V-type ATP synthase subunit F and an antibody Fv: questions on a binding site

What is the target? It is subunit F of a bacterial V-type ATP synthase, a rotary enzyme that couples ATP chemistry to ion movement across a membrane. The sequence used here may be only one domain of it.

Target sequence: MMEIALIGDRHTIYGFRLAGIKKTFLIEDSRQEDIRGILKDLFEDSTALILITEKIAAKIRVLLEEANRFRKGIMPIILQIPDSGGPLISAVDPMRELIKRTVGFEIA

What binds it? The binder is an antibody Fv, a VH paired with a VL. Residues are numbered sequentially along each chain, so the numbers won't match standard antibody schemes.

Starting design: VH: EVQLVESGGGLVQPGGSLRLSCAASGFTFDDYDIHWVRQAPGKGLEWVASILASIGDTSYADSVKGRFTISADTSKNTAYLQMNSLRAEDTAVYYCARPDGSSPYALTTYDLAYWGQGTLVTVSS VL: DIQMTQSPSSLSASVGDRVTITCRASQSIYIAVAWYQQKPGKAPKLLIYSASYLESGVPSRFSGSRSGTDFTLTISSLQPEDFATYYCQQTLSPPLTFGQGTKVEIK

Predicted complex (target, then binder):
């Protein structure tokens, strides 16, 4: 169906497991080549939404622009989210609502 | 110095119940998924269930959903697999395993680097 | 569910041979693949994670690669201690799934 992917640090990934997001990519020191390939695959798949933490998004901005050229219509939507800095559980419900408003459906 | 030690295996009749334990040491228990993987005699590996104790996240293989329950007691650094309504096809060596959490190149948290010795469950009349 | 189709089911080889083992994923899993070695009576041992990265302590004769949904484990020069059964596993998301295994035997 519609899929959501998350690229982030360990704590962010764990927090989003509570929100039901299972397609997660731990990117702390991965090679840039790996990230490029992952983004290309996500843009070619049926991924509807890619969540990326702000620090990682800043590091890979050029790669995100490159991947965007493979876009098939309006999806995937790329949404930057704050890096983990507080209780992960308290961030889950506001993020569910933001995602719902952004893509028009509720994440499972 | 990571160690995982399974226990609780044995002989049980079909329809019976058994609880397996995975005693963990040498790491911060809450930080890592704990997985159960089984291997029937002469057969391949089959993932069974996982738990991330810090958030209570659990997942199960379809073959065991509704019959098996994974849980954890963080005060004892121990994960459990409660097996109910056992069937002959559940006969296997059951391993617990933990991901490698230290590599900067791990893309996910499911690369199973540490394994226990296994405990045998035999379901037979 | 993501299926991992591993081939061959067995192979015979001599010390010094180059050995390749292949897994195909039923859908895109990016580089989320691990490879394990298992000897009789022992737990599996992680060799390769993220398709191509060697786990600490694994000899450099082991390597992994990806082409689309096809993943390959290569042993560049087979050693006596490499006769074992090898498994691939998708590591993207639960339910985690293993290939059927490849038994590498002495020719």
């Amino acid at each position: 169906m519609m899929e959501i992917a998350l690229i982030g640090d360990r704590h962010t990934i764990y927090g989003f497991r509570l929100a039901g997001i299972k397609k997660t990519f731990l990117i702390e020191d991965s090679r840039q080549e790996d990230i490029r390939g992952i983004l290309k695959d996500l843009f070619e798949d049926s991924t509807a939404l890619i969540l990326i933490t702000e620090k990682i998004a800043a590091k890979i901005r050029v790669l995100l622009e490159e991947a965007n050229r493979f876009r098939k219509g309006i999806m995937p939507i790329i949404l930057q989210i704050p890096d983990s800095g507080g209780p992960l559980i308290s961030a889950v419900d506001p993020m569910r609502e933001l995602i719902k408003r952004t893509v028009g459906f509720e994440i499972a | 110095e990571v160690q995982l030690v399974e226990s609780g295996g044995g002989l049980v009749q079909p329809g019976g119940s058994l609880r397996l334990s995975c005693a963990a040491s040498g790491f911060t228990f809450d930080d890592y998924d704990i997985h159960w993987v089984r291997q029937a005699p002469g057969k391949g590996l089959e993932w069974v269930a996982s738990i991330l104790a810090s958030i209570g996240d659990t997942s199960y293989a379809d073959s065991v959903k509704g019959r098996f329950t994974i849980s954890a007691d963080t005060s004892k650094n121990t994960a459990y697999l409660q097996m109910n309504s056992l069937r002959a096809e559940d006969t296997a060596v059951y391993y617990c395993a933990r991901p490698d959490g230290s590599s900067p190149y791990a893309l996910t948290t499911y690369d199973l680097a540490y394994w226990g010795q296994g405990t045998l469950v035999t379901v037979s009349s | 569910d993501i299926q991992m189709t591993q081939s061959p089911s067995s192979l015979s080889a001599s010390v010094g041979d180059r050995v390749t083992i292949t897994c195909r994923a039923s859908q895109s899993i990016y580089i989320a693949v691990a490879w394990y070695q298992q000897k009789p009576g022992k737990a599996p041992k992680l060799l390769i994670y993220s398709a191509s990265y060697l786990e600490s302590g694994v000899p450099s004769r082991f390597s992994g690669s990806r082409s689309g949904t096809d993943f390959t484990l290569t042993i560049s020069s087979l050693q006596p201690e490499d006769f074992a059964t090898y498994y691939c596993q998708q590591t993207l998301s639960p339910p985690l799934t293993f290939g059927q295994g490849t038994k590498v035997e002495i020719k």

What does the site look like? It mixes greasy and charged surface. The target's L18, F25, L26, I38 and L42 offer hydrophobic patches, while R10, R17, K22, K23 and R31 bring positive charge and D34, D41 and D45 negative charge. In the starting design, VH covers Y14, R17 and L18 with CDR-H1 and CDR-H2, and its long CDR-H3 runs over R10, R17, F25, L26, R31 and I38. VL sits over K23, F25, D34, D41 and D45, mostly through Y30, with Y53 reaching R31 and D34.

How far can the answers below be trusted? Every structure and every outcome here is computed by a prediction model, and no experiment has tested any of them. Each candidate is compared with the parent, meaning the best design so far, and replaces it only if it is predicted to be better.

What happens if the central aromatic of CDR-L1 grows, with the swap Y30W in VL?

The candidate scores far below the parent, which stays. In the parent, Y30 hydrogen-bonds to the target's K23 and D45 and lies against K23, F25, D41 and L42. With tryptophan the model no longer places the binder confidently, so there are no new contacts to read. Tryptophan is larger and lacks tyrosine's hydroxyl, and either difference may be what the site rejects.

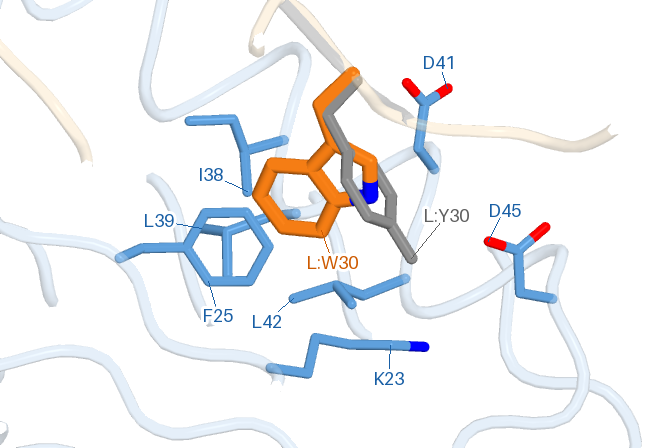
Close-up of VL Y30W laid onto the earlier design's pose, with the old side chain in gray, the new one in orange and the target's K23, F25, I38, L39, D41, L42 and D45 in blue. In every panel, a dashed line is a polar contact in that particular model; the text follows the consensus of the predictions, so the two can differ.

Can CDR-H2 carry a negative charge near the target's arginine, with I55D in VH?

It is predicted to diminish binding severely, and the parent is kept. I55 rests on the target's L18, a hydrophobic partner for a hydrophobic side chain. R17 is nearby, but aspartate yields no reliable placement of the complex. The likely reason is that a charged group makes a poor neighbor for L18.

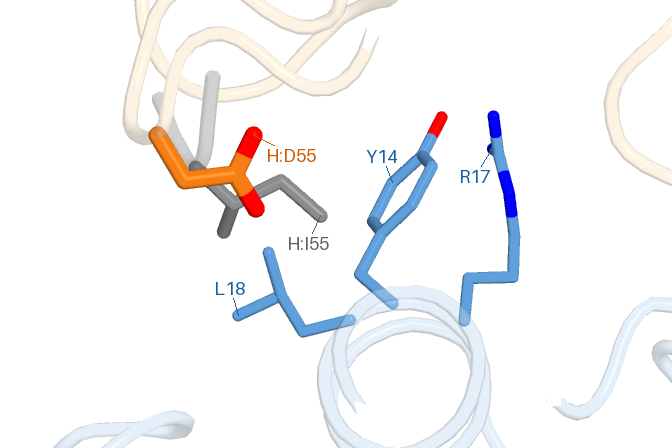
Close-up of VH I55D with the target's Y14, R17 and L18.

Does a longer acid help in CDR-H1, with D31E in VH?

It makes essentially no difference, so the parent stays. D31 touches the target through a backbone hydrogen bond to Y14, and E31 makes the same one. Since the contact comes from the main chain, it is reasonable that one extra carbon in the side chain changes little.

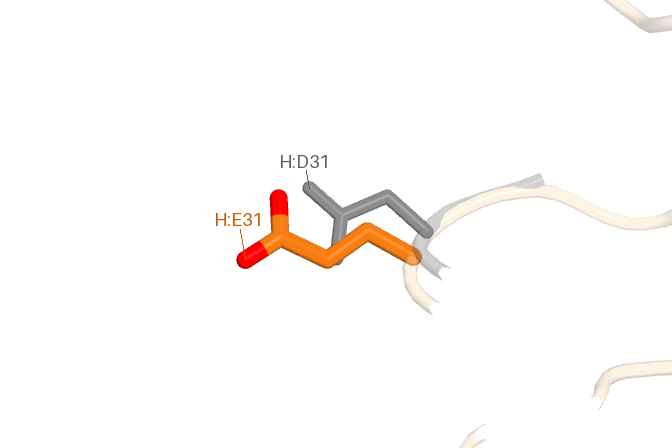
Close-up of VH D31E, where no target residue is close enough to be drawn.

What if an acid in CDR-H2 becomes greasy, with D57L in VH?

This candidate is expected to be a stronger binder, and it becomes the new parent. D57 lies against the target's R17. L57 still does, and it also reaches L18. The gain has a cost elsewhere: D31 loses its backbone hydrogen bond to Y14, and D33 loses its salt bridge with R17. The added hydrophobic contact with L18 probably outweighs those losses, though the contacts alone cannot prove it.

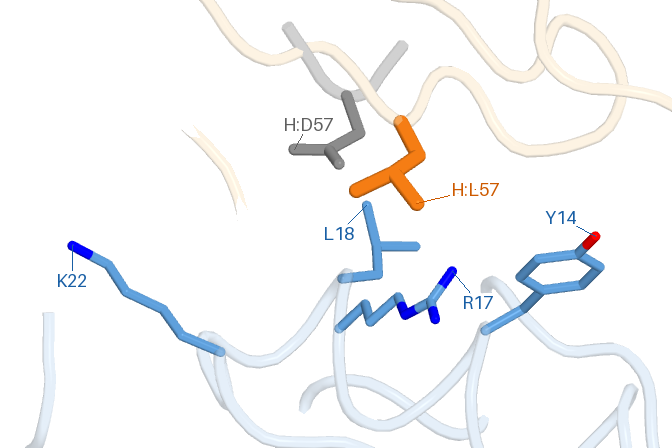
Close-up of VH D57L with the target's Y14, R17, L18 and K22.

Can CDR-L1 hold an acid beside the target's own acids, with S28D in VL?

The modelled interface deteriorates badly, and the parent holds. S28 is a small, neutral residue that hydrogen-bonds to the target's D45. Aspartate there leaves the model without a dependable pose. Placing a negative charge near D45, with D41 also close by, would be expected to cause repulsion.

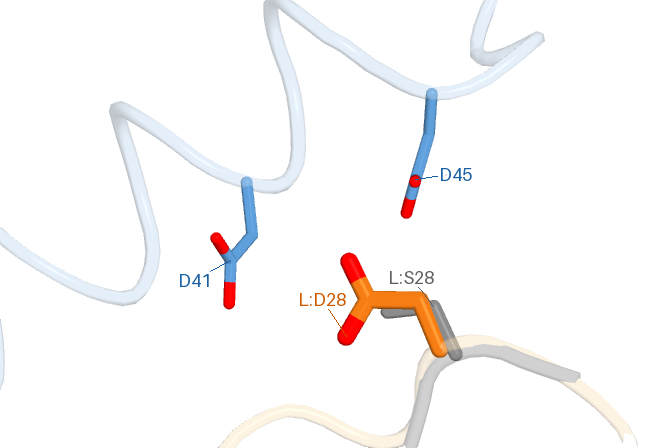
Close-up of VL S28D laid onto the earlier design's pose, with the target's D41 and D45.

Would a bigger aromatic in CDR-H3 cover more of the target, with Y105W in VH?

The candidate scores far below the parent and is dropped. Y105 lies against the target's R31, and once it is tryptophan the predicted complex loses its confident placement. The extra bulk may not fit, but with no trustworthy new pose that remains a guess.

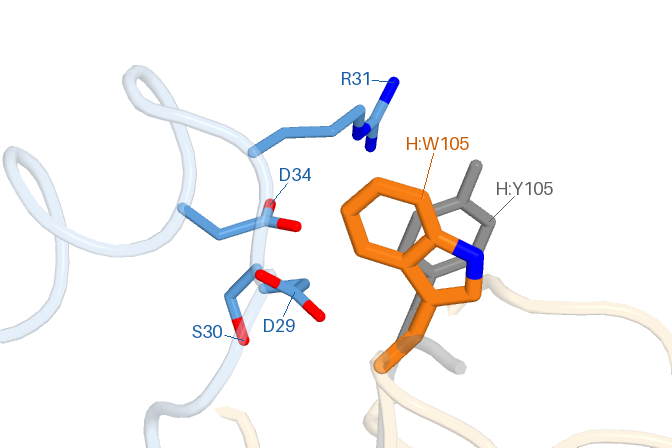
Close-up of VH Y105W with the target's D29, S30, R31 and D34.

Is there room for a phenyl ring at the heart of CDR-H3, with L107F in VH?

It is predicted to diminish binding by a large margin, so L107 remains. This result is puzzling, because the contacts look richer. In the parent, L107 pairs backbone to backbone with the target's L26 and its side chain meets I38. F107 keeps both and adds I27, S30 and D34. The contact list does not explain the drop. One possibility is that the bulkier ring is accommodated only at some strain, and the case shows that touching more residues is not the same as binding better.

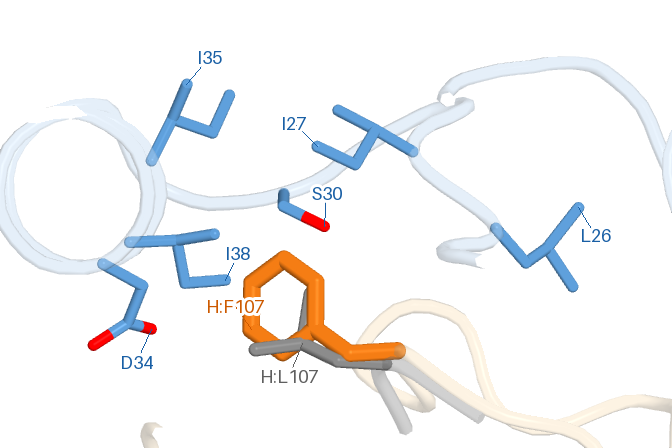
Close-up of VH L107F with the target's L26, I27, S30, D34, I35 and I38.

Does the central CDR-L1 tyrosine need its hydroxyl, with Y30F in VL?

Losing it is very costly in the prediction, and the parent stays. Phenylalanine keeps the ring and removes only the hydroxyl, yet the binder can no longer be placed with confidence. In the parent, Y30 bonds to K23 and D45 while its ring covers F25, L42 and their neighbors. Tryptophan, which also lacks the hydroxyl, fails here too. Together the two swaps suggest that the polar end of Y30 matters and that aromatic surface alone is not enough.

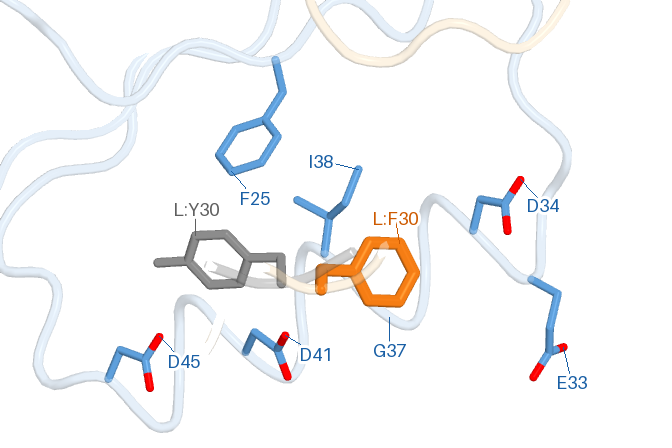
Close-up of VL Y30F with the target's F25, E33, D34, G37, I38, D41 and D45.

If an acid is unsuitable at position 28, is a large neutral residue any better, with S28Y in VL?

No, this candidate also falls far below the parent. Tyrosine has a hydroxyl, as serine does, and carries no charge, but again no reliable pose emerges. Repulsion cannot be the reason this time, so size is the likelier problem. Taken with S28D, the result suggests that this spot facing D45 favors a residue both small and uncharged.

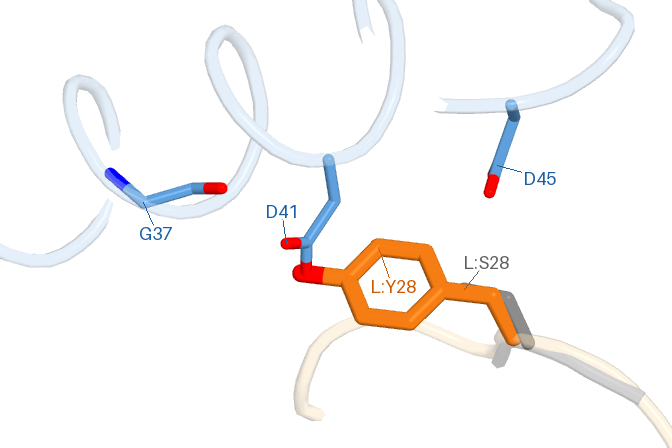
Close-up of VL S28Y laid onto the earlier design's pose, with the target's G37, D41 and D45.

Can a compact amide replace the CDR-L2 tyrosine, with Y53N in VL?

It is expected to be a weaker binder, by a plain margin rather than a collapse, and the parent is kept. Y53 lies against the target's R31 and D34 and hydrogen-bonds to D34. N53 hydrogen-bonds to both residues but gives up the packing. Over in VH, L107 now meets D34 and T108 gains contacts with R17 and F25, while T109 leaves Y14. Losing the broad aromatic surface probably matters more than the extra hydrogen bond.

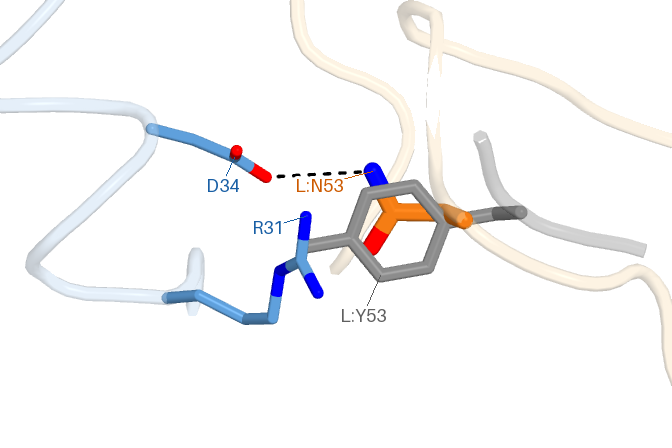
Close-up of VL Y53N with the target's R31 and D34.

What about a much larger side chain in CDR-L3, with L92W in VL?

The modelled interface deteriorates sharply, and L92 stays. In the parent, this leucine rests on the target's F25. Tryptophan is hydrophobic too, so greasiness is not what is missing. Its size is the more likely obstacle, though no confident pose is available to show where it would go.

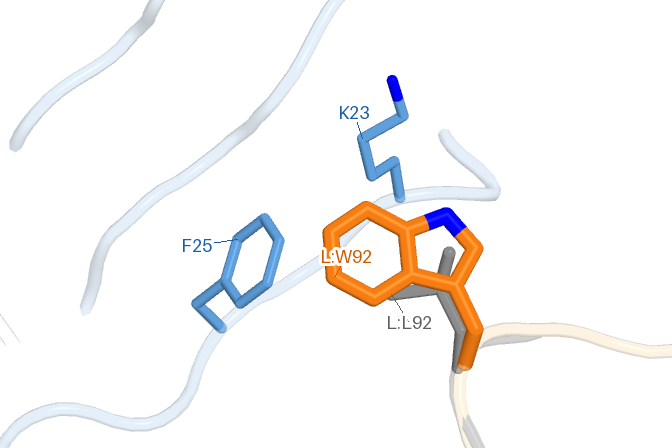
Close-up of VL L92W laid onto the earlier design's pose, with the target's K23 and F25.

Can a position with no steady target contact be put to use, with A32L in VL?

The swap is predicted to boost binding, and the candidate becomes the parent. A32 is too short to hold any lasting contact, whereas L32 settles against the target's F25. L92 gives up its own contact with F25. In VH, D33 gains a hydrogen bond to Y14 and I55 reaches I89. A modest hydrophobic side chain beside F25 is a sensible source of the gain, perhaps helped by those shifts in VH.

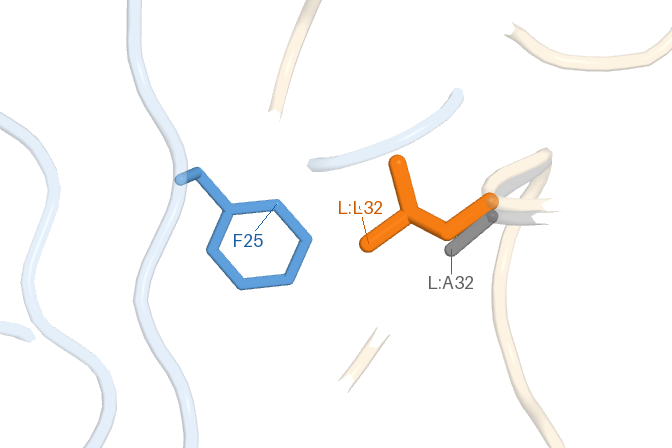
Close-up of VL A32L with the target's F25.

Does a small polar group help in CDR-H3, with A106S in VH?

The candidate comes out level with the parent, which is retained. A106 makes only marginal contact with the target's L26 and S30, and S106 does the same. Serine is barely larger than alanine and its hydroxyl finds no partner in the model, so a flat result is unsurprising.

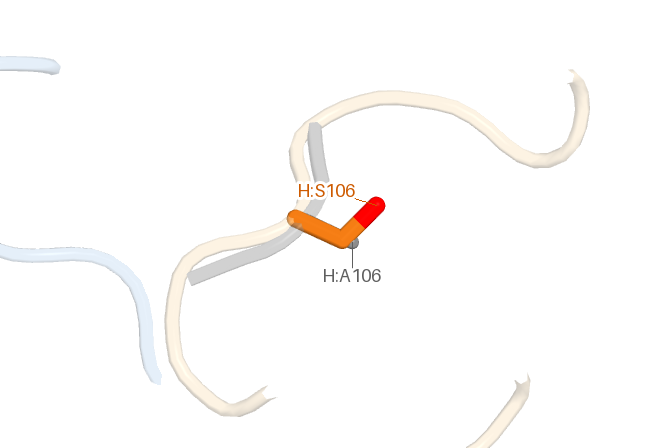
Close-up of VH A106S, where no target residue is close enough to be drawn.

What if a glycine near the start of CDR-H3 becomes proline, with G101P in VH?

This candidate scores above the parent and takes its place. G101 has no side chain and only grazes the target's R10, while P101 lies against it. Other VH contacts appear too: D31 makes a backbone hydrogen bond to R10, Y105 meets S30 and L107 meets D34. Proline offers more surface and is also stiffer than glycine, and either could contribute.

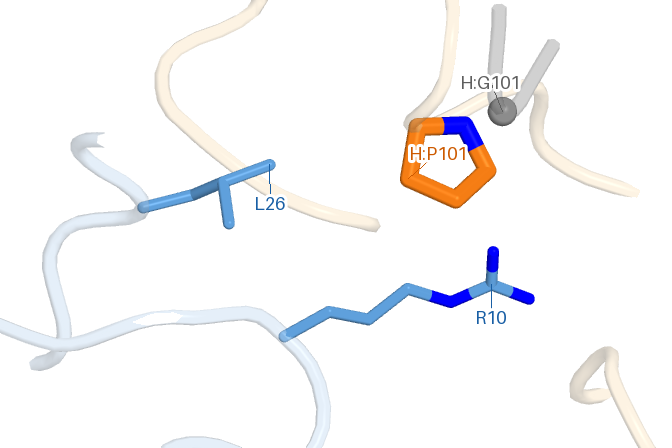
Close-up of VH G101P with the target's R10 and L26.

Does the new parent change the answer for serine at position 106, with A106S in VH once more?

It does not: the two are predicted to bind about equally well, and the parent stands. S106 still makes only slight contact, now with D29 as well as L26 and S30. Neighboring Y105 gains a backbone hydrogen bond to D29, but this brings no visible benefit.

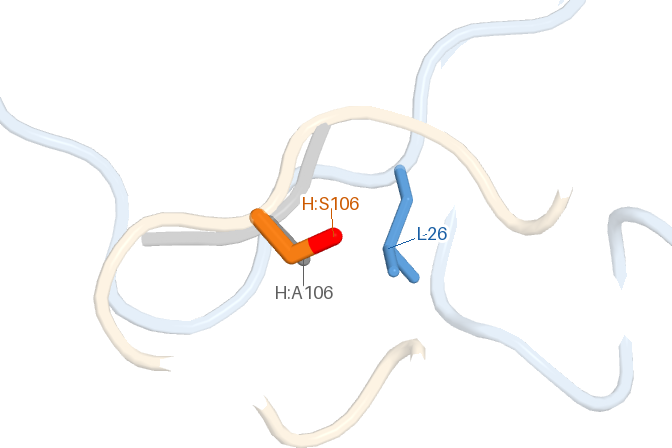
Close-up of VH A106S in the later parent, with the target's L26.

Which design is best overall? It is the parent left standing, which carries three swaps: D57L and G101P in VH, and A32L in VL. It is predicted to be a far stronger binder than the starting design, and its modelled interface is confident.

Final design: VH: EVQLVESGGGLVQPGGSLRLSCAASGFTFDDYDIHWVRQAPGKGLEWVASILASIGLTSYADSVKGRFTISADTSKNTAYLQMNSLRAEDTAVYYCARPDPSSPYALTTYDLAYWGQGTLVTVSS VL: DIQMTQSPSSLSASVGDRVTITCRASQSIYILVAWYQQKPGKAPKLLIYSASYLESGVPSRFSGSRSGTDFTLTISSLQPEDFATYYCQQTLSPPLTFGQGTKVEIK

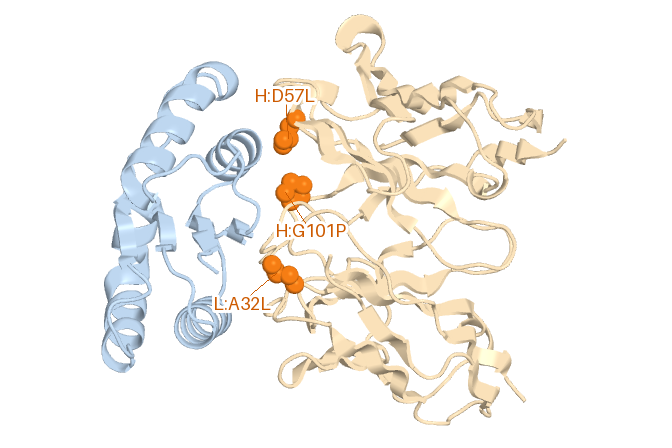
The whole final complex, with the target in pale blue, the binder in pale orange and the side chains that differ from the start shown as orange spheres.

So what does this target want from a binder? The predictions favor hydrophobic side chains of moderate size over its greasy patches. In VH, I55 and L57 serve the area around L18, where an acid at 55 fails and replacing the acid at 57 helps. L107 covers I38 and D34, and should stay leucine rather than phenylalanine. In VL, L32 and L92 suit the region of F25 and K23, and L92 should not become tryptophan.

Where does polarity matter? Mainly at Y30 of VL, which needs both its ring and its hydroxyl to serve K23, D45 and the greasy surface between them. S28, next to the target's acids, is best left small and neutral. Y53 does better as a tyrosine than as an asparagine over R31 and D34, and Y105 of VH should not be enlarged to tryptophan. Proline at VH 101 suits R10.

What should be avoided? Chiefly, negative charge against L18 or near D45, and oversized side chains in spots that are already filled. Positions 31 and 106 of VH tolerate the small changes tried, so they offer little leverage through those swaps. Finally, a longer list of contacts is no guarantee of a better binder, as L107F shows, and all of this advice still awaits a test at the bench.